An antibody Fv against a putative pre-16S rRNA nuclease

The starting design was an antibody Fv seated against a mostly helical patch of a putative pre-16S rRNA nuclease from Burkholderiales. Binder residues are marked HC (heavy chain) or LC (light chain), and numbering is sequential along each chain.

Target: MPEETLLAFDFGEKKIGIAIGNTLTRQARPLEIIFSETRAARFGRIGQLLQEWQPQRAVVGLPLTLDGQEQPASARARRFANQLHGHFGLAVELVDERSSSMEAQQLLGTHADDDAVAAAVILQRYLDTLSQP

Starting design: VH: QITLKESGPTLVKPTQTLTLTCSFSGFSLDTQGIHAGWIRQPPGKALEWLALIYHNGDKLHTTSLKTRLTISKDTSKNQVVLTMTNMDPVDTATYYCARQEYPLDSDDGHFDIWGQGTTVTVSS VL: ELVLTQPPSVSAAPGQKVTISCSGSSSIFAEVLVSWYQQLPGTAPKLLIYDNNKRPSGIPDRFSGSKSGTSATLGITGLQTGDEADYYCGTIDLATMASVFGGGTELTVL

This is the structural model for those sequences.
Amino acid sequence: MPEETLLAFDFGEKKIGIAIGNTLTRQARPLEIIFSETRAARFGRIGQLLQEWQPQRAVVGLPLTLDGQEQPASARARRFANQLHGHFGLAVELVDERSSSMEAQQLLGTHADDDAVAAAVILQRYLDTLSQP
Amino acid sequence: QITLKESGPTLVKPTQTLTLTCSFSGFSLDTQGIHAGWIRQPPGKALEWLALIYHNGDKLHTTSLKTRLTISKDTSKNQVVLTMTNMDPVDTATYYCARQEYPLDSDDGHFDIWGQGTTVTVSS
Amino acid sequence: ELVLTQPPSVSAAPGQKVTISCSGSSSIFAEVLVSWYQQLPGTAPKLLIYDNNKRPSGIPDRFSGSKSGTSATLGITGLQTGDEADYYCGTIDLATMASVFGGGTELTVL
């Protein structure tokens, strides 16, 4: 099983939470929150992170309704995943974030950097699903 | 100047395999955010998207023809190749290659440059 | 799968304005971005509009695009006989990532 570095994204129109993890350590951590006014600035910063960290692939949270249905936020997350793949060549897996979002809210309890922590919870659960080395 | 040119046979028989090549000029297929696709148009009918190959080599095919289509690229020759097996008279069409672009100011890919097209007739 | 529907034909006199509509078969259409392509007789398609309303370099501003949740519209003002062509809307189906084209609209300038 090859070692891979992964980024995870909790996409929002105003801010994007980012986490980083590794398939060997199987540990995810919050990395950054992007607050960008323009698409060019947003993707410019993402490009810098890809250059710095050289991830092999990414995970993007898919915000479904509680009963598992698509909603407008789902389509926007799918578009973001398509943009990552189309613009940067980054392989992306969409992951149901319903339980991860609830877990992040429970862990935080209060405030601060919620989006980066939410991305880390999404990535940690993804890493936990992978086969043991 | 960026140009795309399709080449291949103009007449094939039913059941034969069609191989079409798209040659890119003025531009490298290794360019990040730039992809190549194939679209066909039967005589008097609408455009039908067939396949896309991403700059990193990832591929996507229209579902209805997925088992019949292969798309590949040779970046050293700056070429993209479409192979379509088991040709039938209903596959008679003009076949276009086109460049798909994801610029920083766009939210989605779009086909910004097209080849002239090559007409393929499938007949006994 | 997302299906894009266009009127089969439209016509208008030189100098007039015409609009061409494109509607989607599912609610995902509200979130996609639409492009428009012009196909002059005997030629390959040419990109006119991307991202609903943006023009590539070299496309005159008498071509315009707009989109609402269920419909996209190509507008052409100051019609010229050289605008006589087929017009296609296109998008990416966000569920499958497949590219999708409408059935095309034949514009006649009378």

The HC loops covered target H85 through G89, where a helix gives way to a loop, and CDR-H3 also reached target R39, N82 and Q83. The LC lay along the arginine-rich stretch from target P72 to N82. Each design below was made from the parent sequence, meaning the best one so far. All structures and outcomes were computed rather than measured, with each predicted complex scored at its interface.

The first design carried LC L94A, shortening a CDR-L3 leucine that rested against target A75 and R79. It was inferior by the score. The complex could not be modelled reliably, but alanine was probably too short to cover the nonpolar surface of target A75 and the R79 stem.

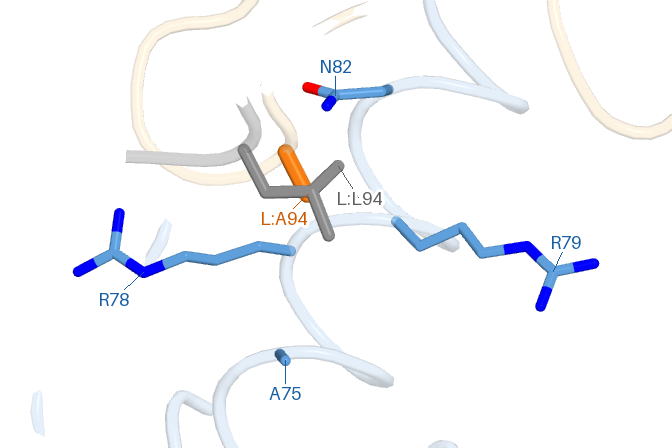
LC L94A near target A75, R78, R79 and N82, with the old side chain gray, the new one orange and target residues blue. Throughout, dashed lines are the polar contacts of just the one model drawn; the text goes by what most predictions agree on, which may be fewer bonds.

LC E31R reversed the charge of a CDR-L1 glutamate that formed a salt bridge with target R76, touched P72 and A75, and hydrogen-bonded to R79 through its backbone. By the score, this design was far inferior. Its placement was uncertain, though repulsion from the two target arginines is a likely cause.

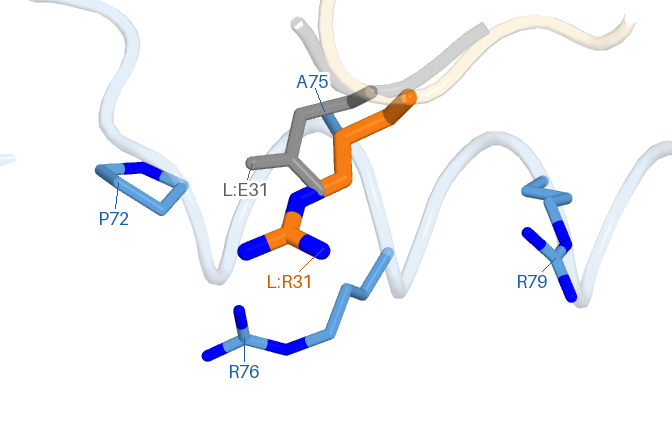
LC E31R with target P72, A75, R76 and R79.

In CDR-L3, LC I92H replaced an isoleucine that only grazed target N82. The design was superior by the score and became the parent sequence. The histidine made no lasting target contact. Elsewhere, LC L33 met target R79, HC L104 met target F88, and the HC P103 backbone bonded to target H87, while HC Y102 lost its bond to target N82. The benefit may have been indirect, through a resettling of the loops.

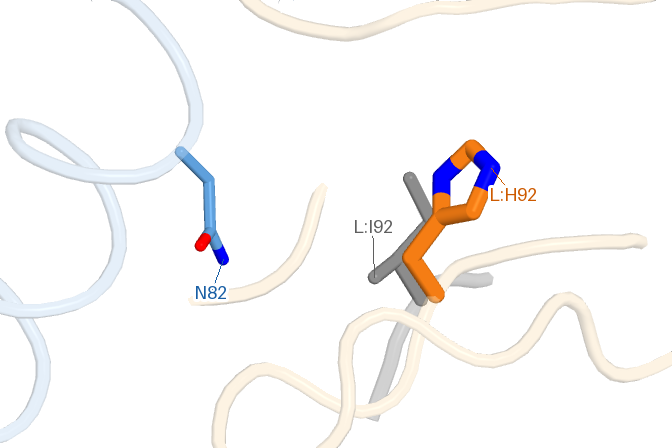
LC I92H beside target N82.

HC L104T put a smaller, polar residue in place of a CDR-H3 leucine lying against target H87 and F88. The score was essentially unchanged, and the leucine stayed. Threonine touched only target H87, and the HC P103 bond disappeared, suggesting that neither that bond nor this F88 contact was essential.

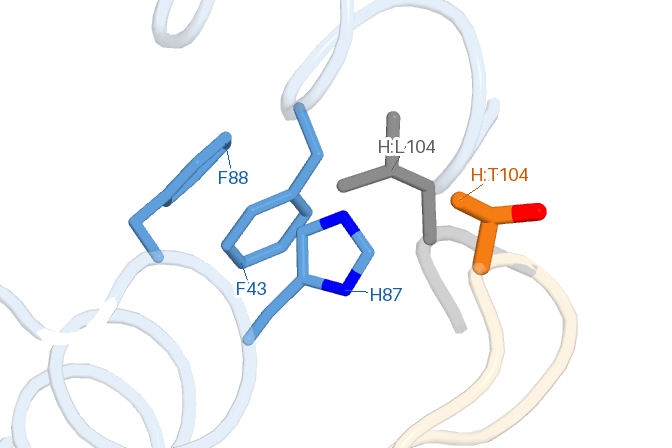
HC L104T with target F43, H87 and F88.

HC Y54D exchanged the CDR-H2 tyrosine that leaned on target H85 for a short acid. The result was far inferior by the score. Aspartate touched and hydrogen-bonded to target H85, but HC D58 lost its hold on that residue and HC N56 stopped packing against target G89. Losing the ring, and perhaps adding a charge near HC D58, seems to have unsettled the loop.

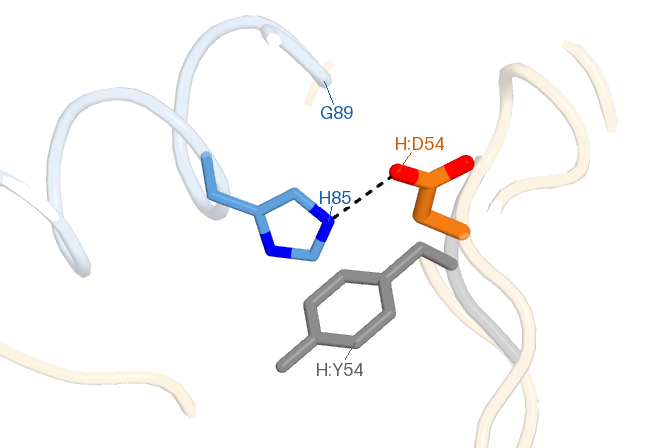
HC Y54D near target H85 and G89.

In CDR-H1, HC Q32S shortened a glutamine that lay against target F88. This design proved inferior by the score. Serine hydrogen-bonded to the target H87 backbone, which apparently did not repay the lost packing against F88.

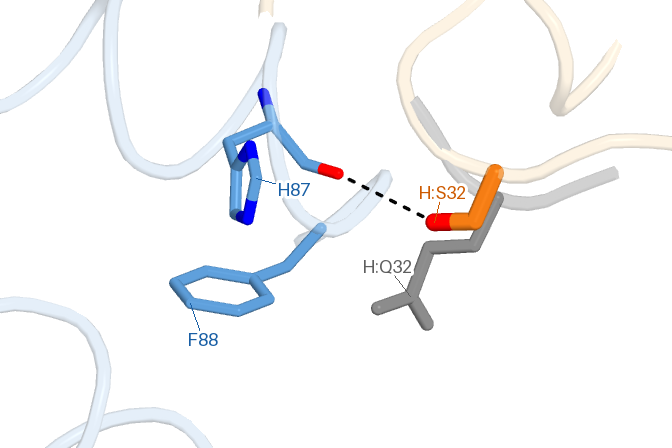
HC Q32S beside target H87 and F88.

HC H35Y enlarged a CDR-H1 residue that hydrogen-bonded to the target G86 backbone. By the score it was inferior to the parent sequence. Tyrosine bonded to the backbones of both target G86 and H87, and other contacts appeared, but HC Y102 lost its backbone bond to target H87 and HC D58 its packing on target H85. The larger ring may have displaced its neighbours, so added contacts need not mean a better fit.

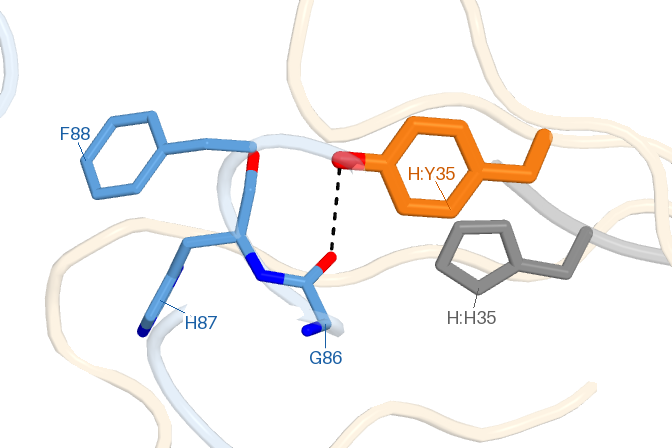
HC H35Y with target G86, H87 and F88.

HC Y102S removed a CDR-H3 ring that spanned target Q83, G86 and H87. The design scored about level with the parent sequence, which was retained. Serine still touched target G86 and kept the backbone bond to H87, so the main chain may matter more here than the ring.

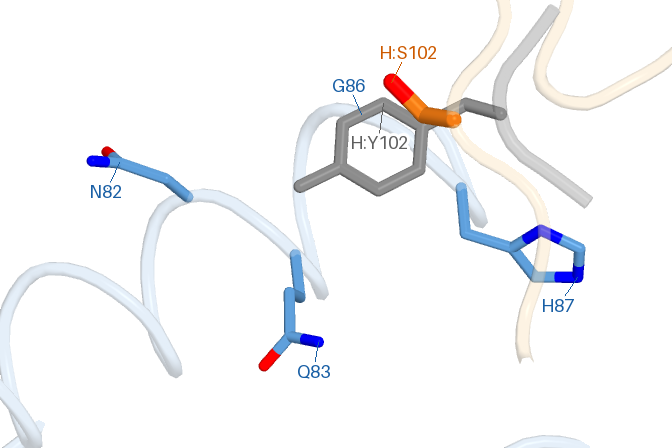
HC Y102S among target N82, Q83, G86 and H87.

HC D107N neutralized a CDR-H3 aspartate that formed a salt bridge with target R39 and hydrogen bonds with Q83. Superior by the score, it was carried forward. Asparagine hydrogen-bonded to both residues, and LC E31 gained a salt bridge with target R79. A neutral side chain may have been less costly to withdraw from water while filling the same space.

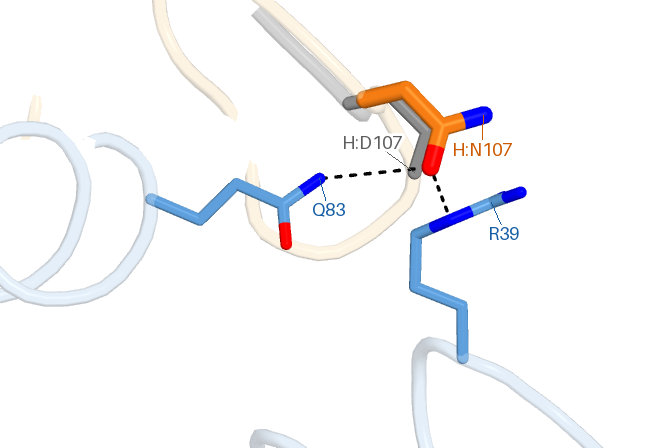
HC D107N with target R39 and Q83.

LC L94G removed the side chain that covered target A75 and R79, at a position whose backbone now bonded to target N82. The design was far inferior by the score. The backbone bond survived, but the packing vanished, as did that of LC E31 against target R76. Together with the alanine result, this suggests a need for nonpolar bulk, with glycine's flexibility perhaps adding to the cost.

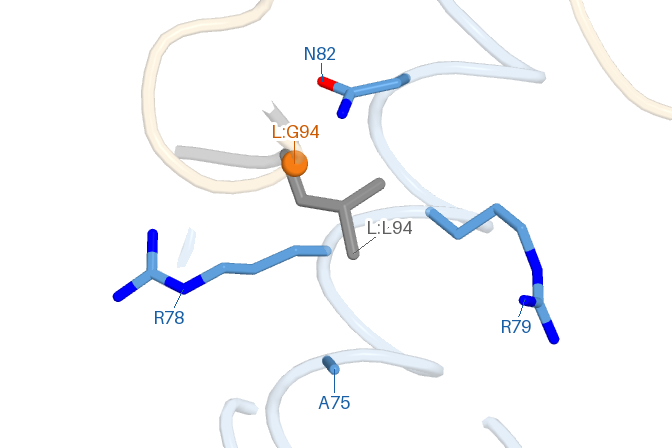
LC L94G near target A75, R78, R79 and N82.

HC N107I put a hydrophobic side chain where asparagine bonded to target R39 and Q83. The score hardly moved, and asparagine was kept. Isoleucine preserved the packing against target R39 and the backbone bond to Q83, implying that side-chain hydrogen bonds were dispensable here.

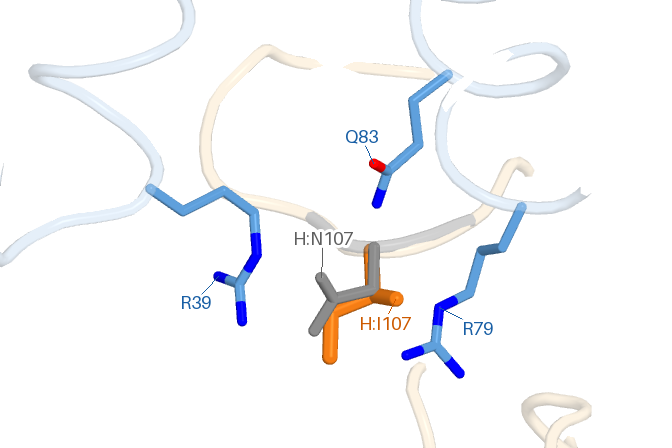
HC N107I with target R39, R79 and Q83.

HC Y54S replaced the ring against target H85 with a small, uncharged side chain. By the score, the outcome was far inferior. Serine contacted target G89 instead, and contacts shifted widely, with HC N107 losing its backbone bond to target Q83. Since serine and aspartate both fared badly, the missing ring is a likelier explanation than charge alone.

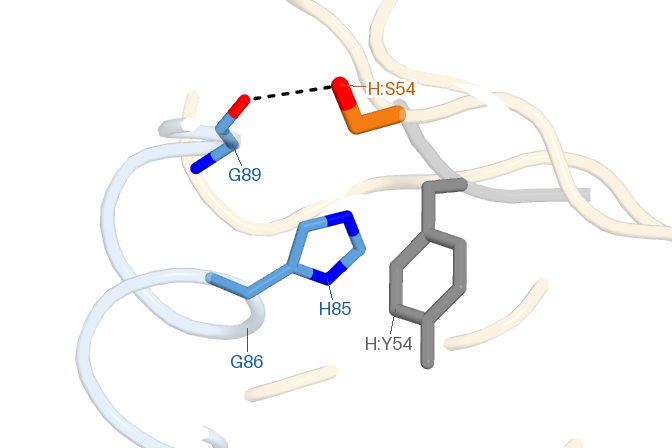
HC Y54S near target H85, G86 and G89.

HC Y54F removed only the hydroxyl from the same tyrosine beside target H85. This design was comparable by the score, and the parent sequence stood. Phenylalanine kept the contact, supporting the idea that the ring did the work.

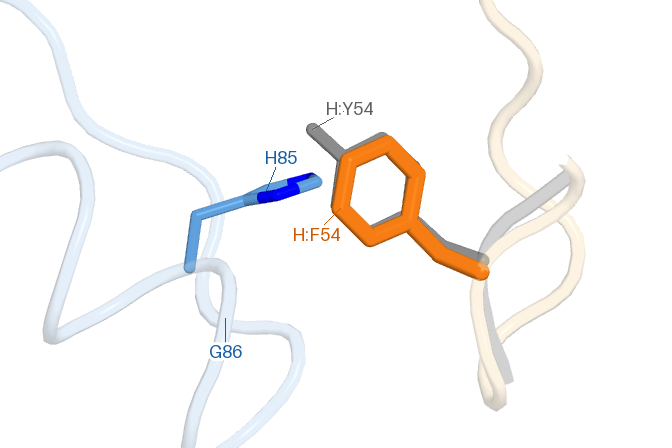
HC Y54F beside target H85 and G86.

HC T31I + HC Y54F + LC A95I changed a CDR-H1 threonine with no stable target contact, the tyrosine against target H85, and a CDR-L3 alanine that brushed target R78. The combination was superior by the score and was kept. HC I31 made no steady contact, HC F54 stayed against target H85, and LC I95 packed against target R78. That packing is a plausible contributor, and HC Y54F alone had made little difference, but no single mutation can be credited.

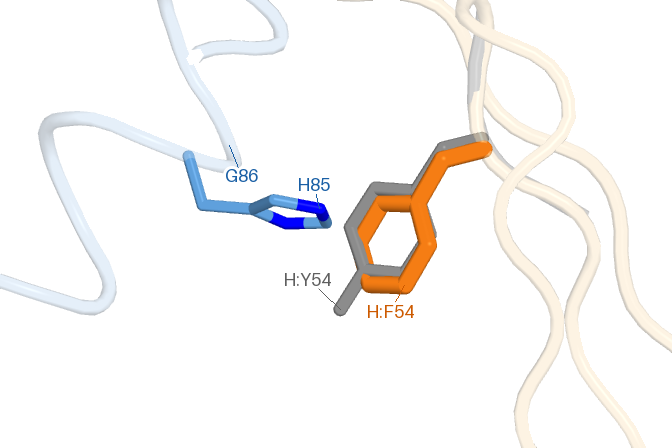
HC Y54F in the combined design, with target H85 and G86.

This was the best design overall, far superior to the start by the score and with a confidently predicted interface. It carried HC T31I + HC Y54F + HC D107N + LC I92H + LC A95I.

Final design: VH: QITLKESGPTLVKPTQTLTLTCSFSGFSLDIQGIHAGWIRQPPGKALEWLALIFHNGDKLHTTSLKTRLTISKDTSKNQVVLTMTNMDPVDTATYYCARQEYPLDSNDGHFDIWGQGTTVTVSS VL: ELVLTQPPSVSAAPGQKVTISCSGSSSIFAEVLVSWYQQLPGTAPKLLIYDNNKRPSGIPDRFSGSKSGTSATLGITGLQTGDEADYYCGTHDLITMASVFGGGTELTVL

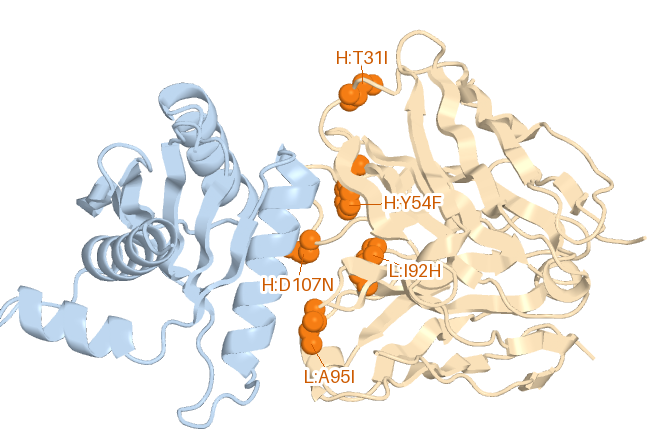
The final complex, with the target pale blue, the binder pale orange and side chains that differ from the start as orange spheres.

Against this target, the predictions favor an acid at LC 31 facing target R76 and R79, a leucine-sized nonpolar residue at LC 94, and an aromatic ring at HC 54 against target H85. They prefer glutamine to serine at HC 32, histidine to tyrosine at HC 35, histidine to isoleucine at LC 92, and a neutral residue at HC 107. Isoleucines at HC 31 and LC 95 are supported only as part of a combination, while HC 102 and HC 104 each tolerated a smaller side chain. The changes to avoid are a positive charge at LC 31 and small residues at LC 94 or HC 54, even where a new hydrogen bond replaces the lost packing.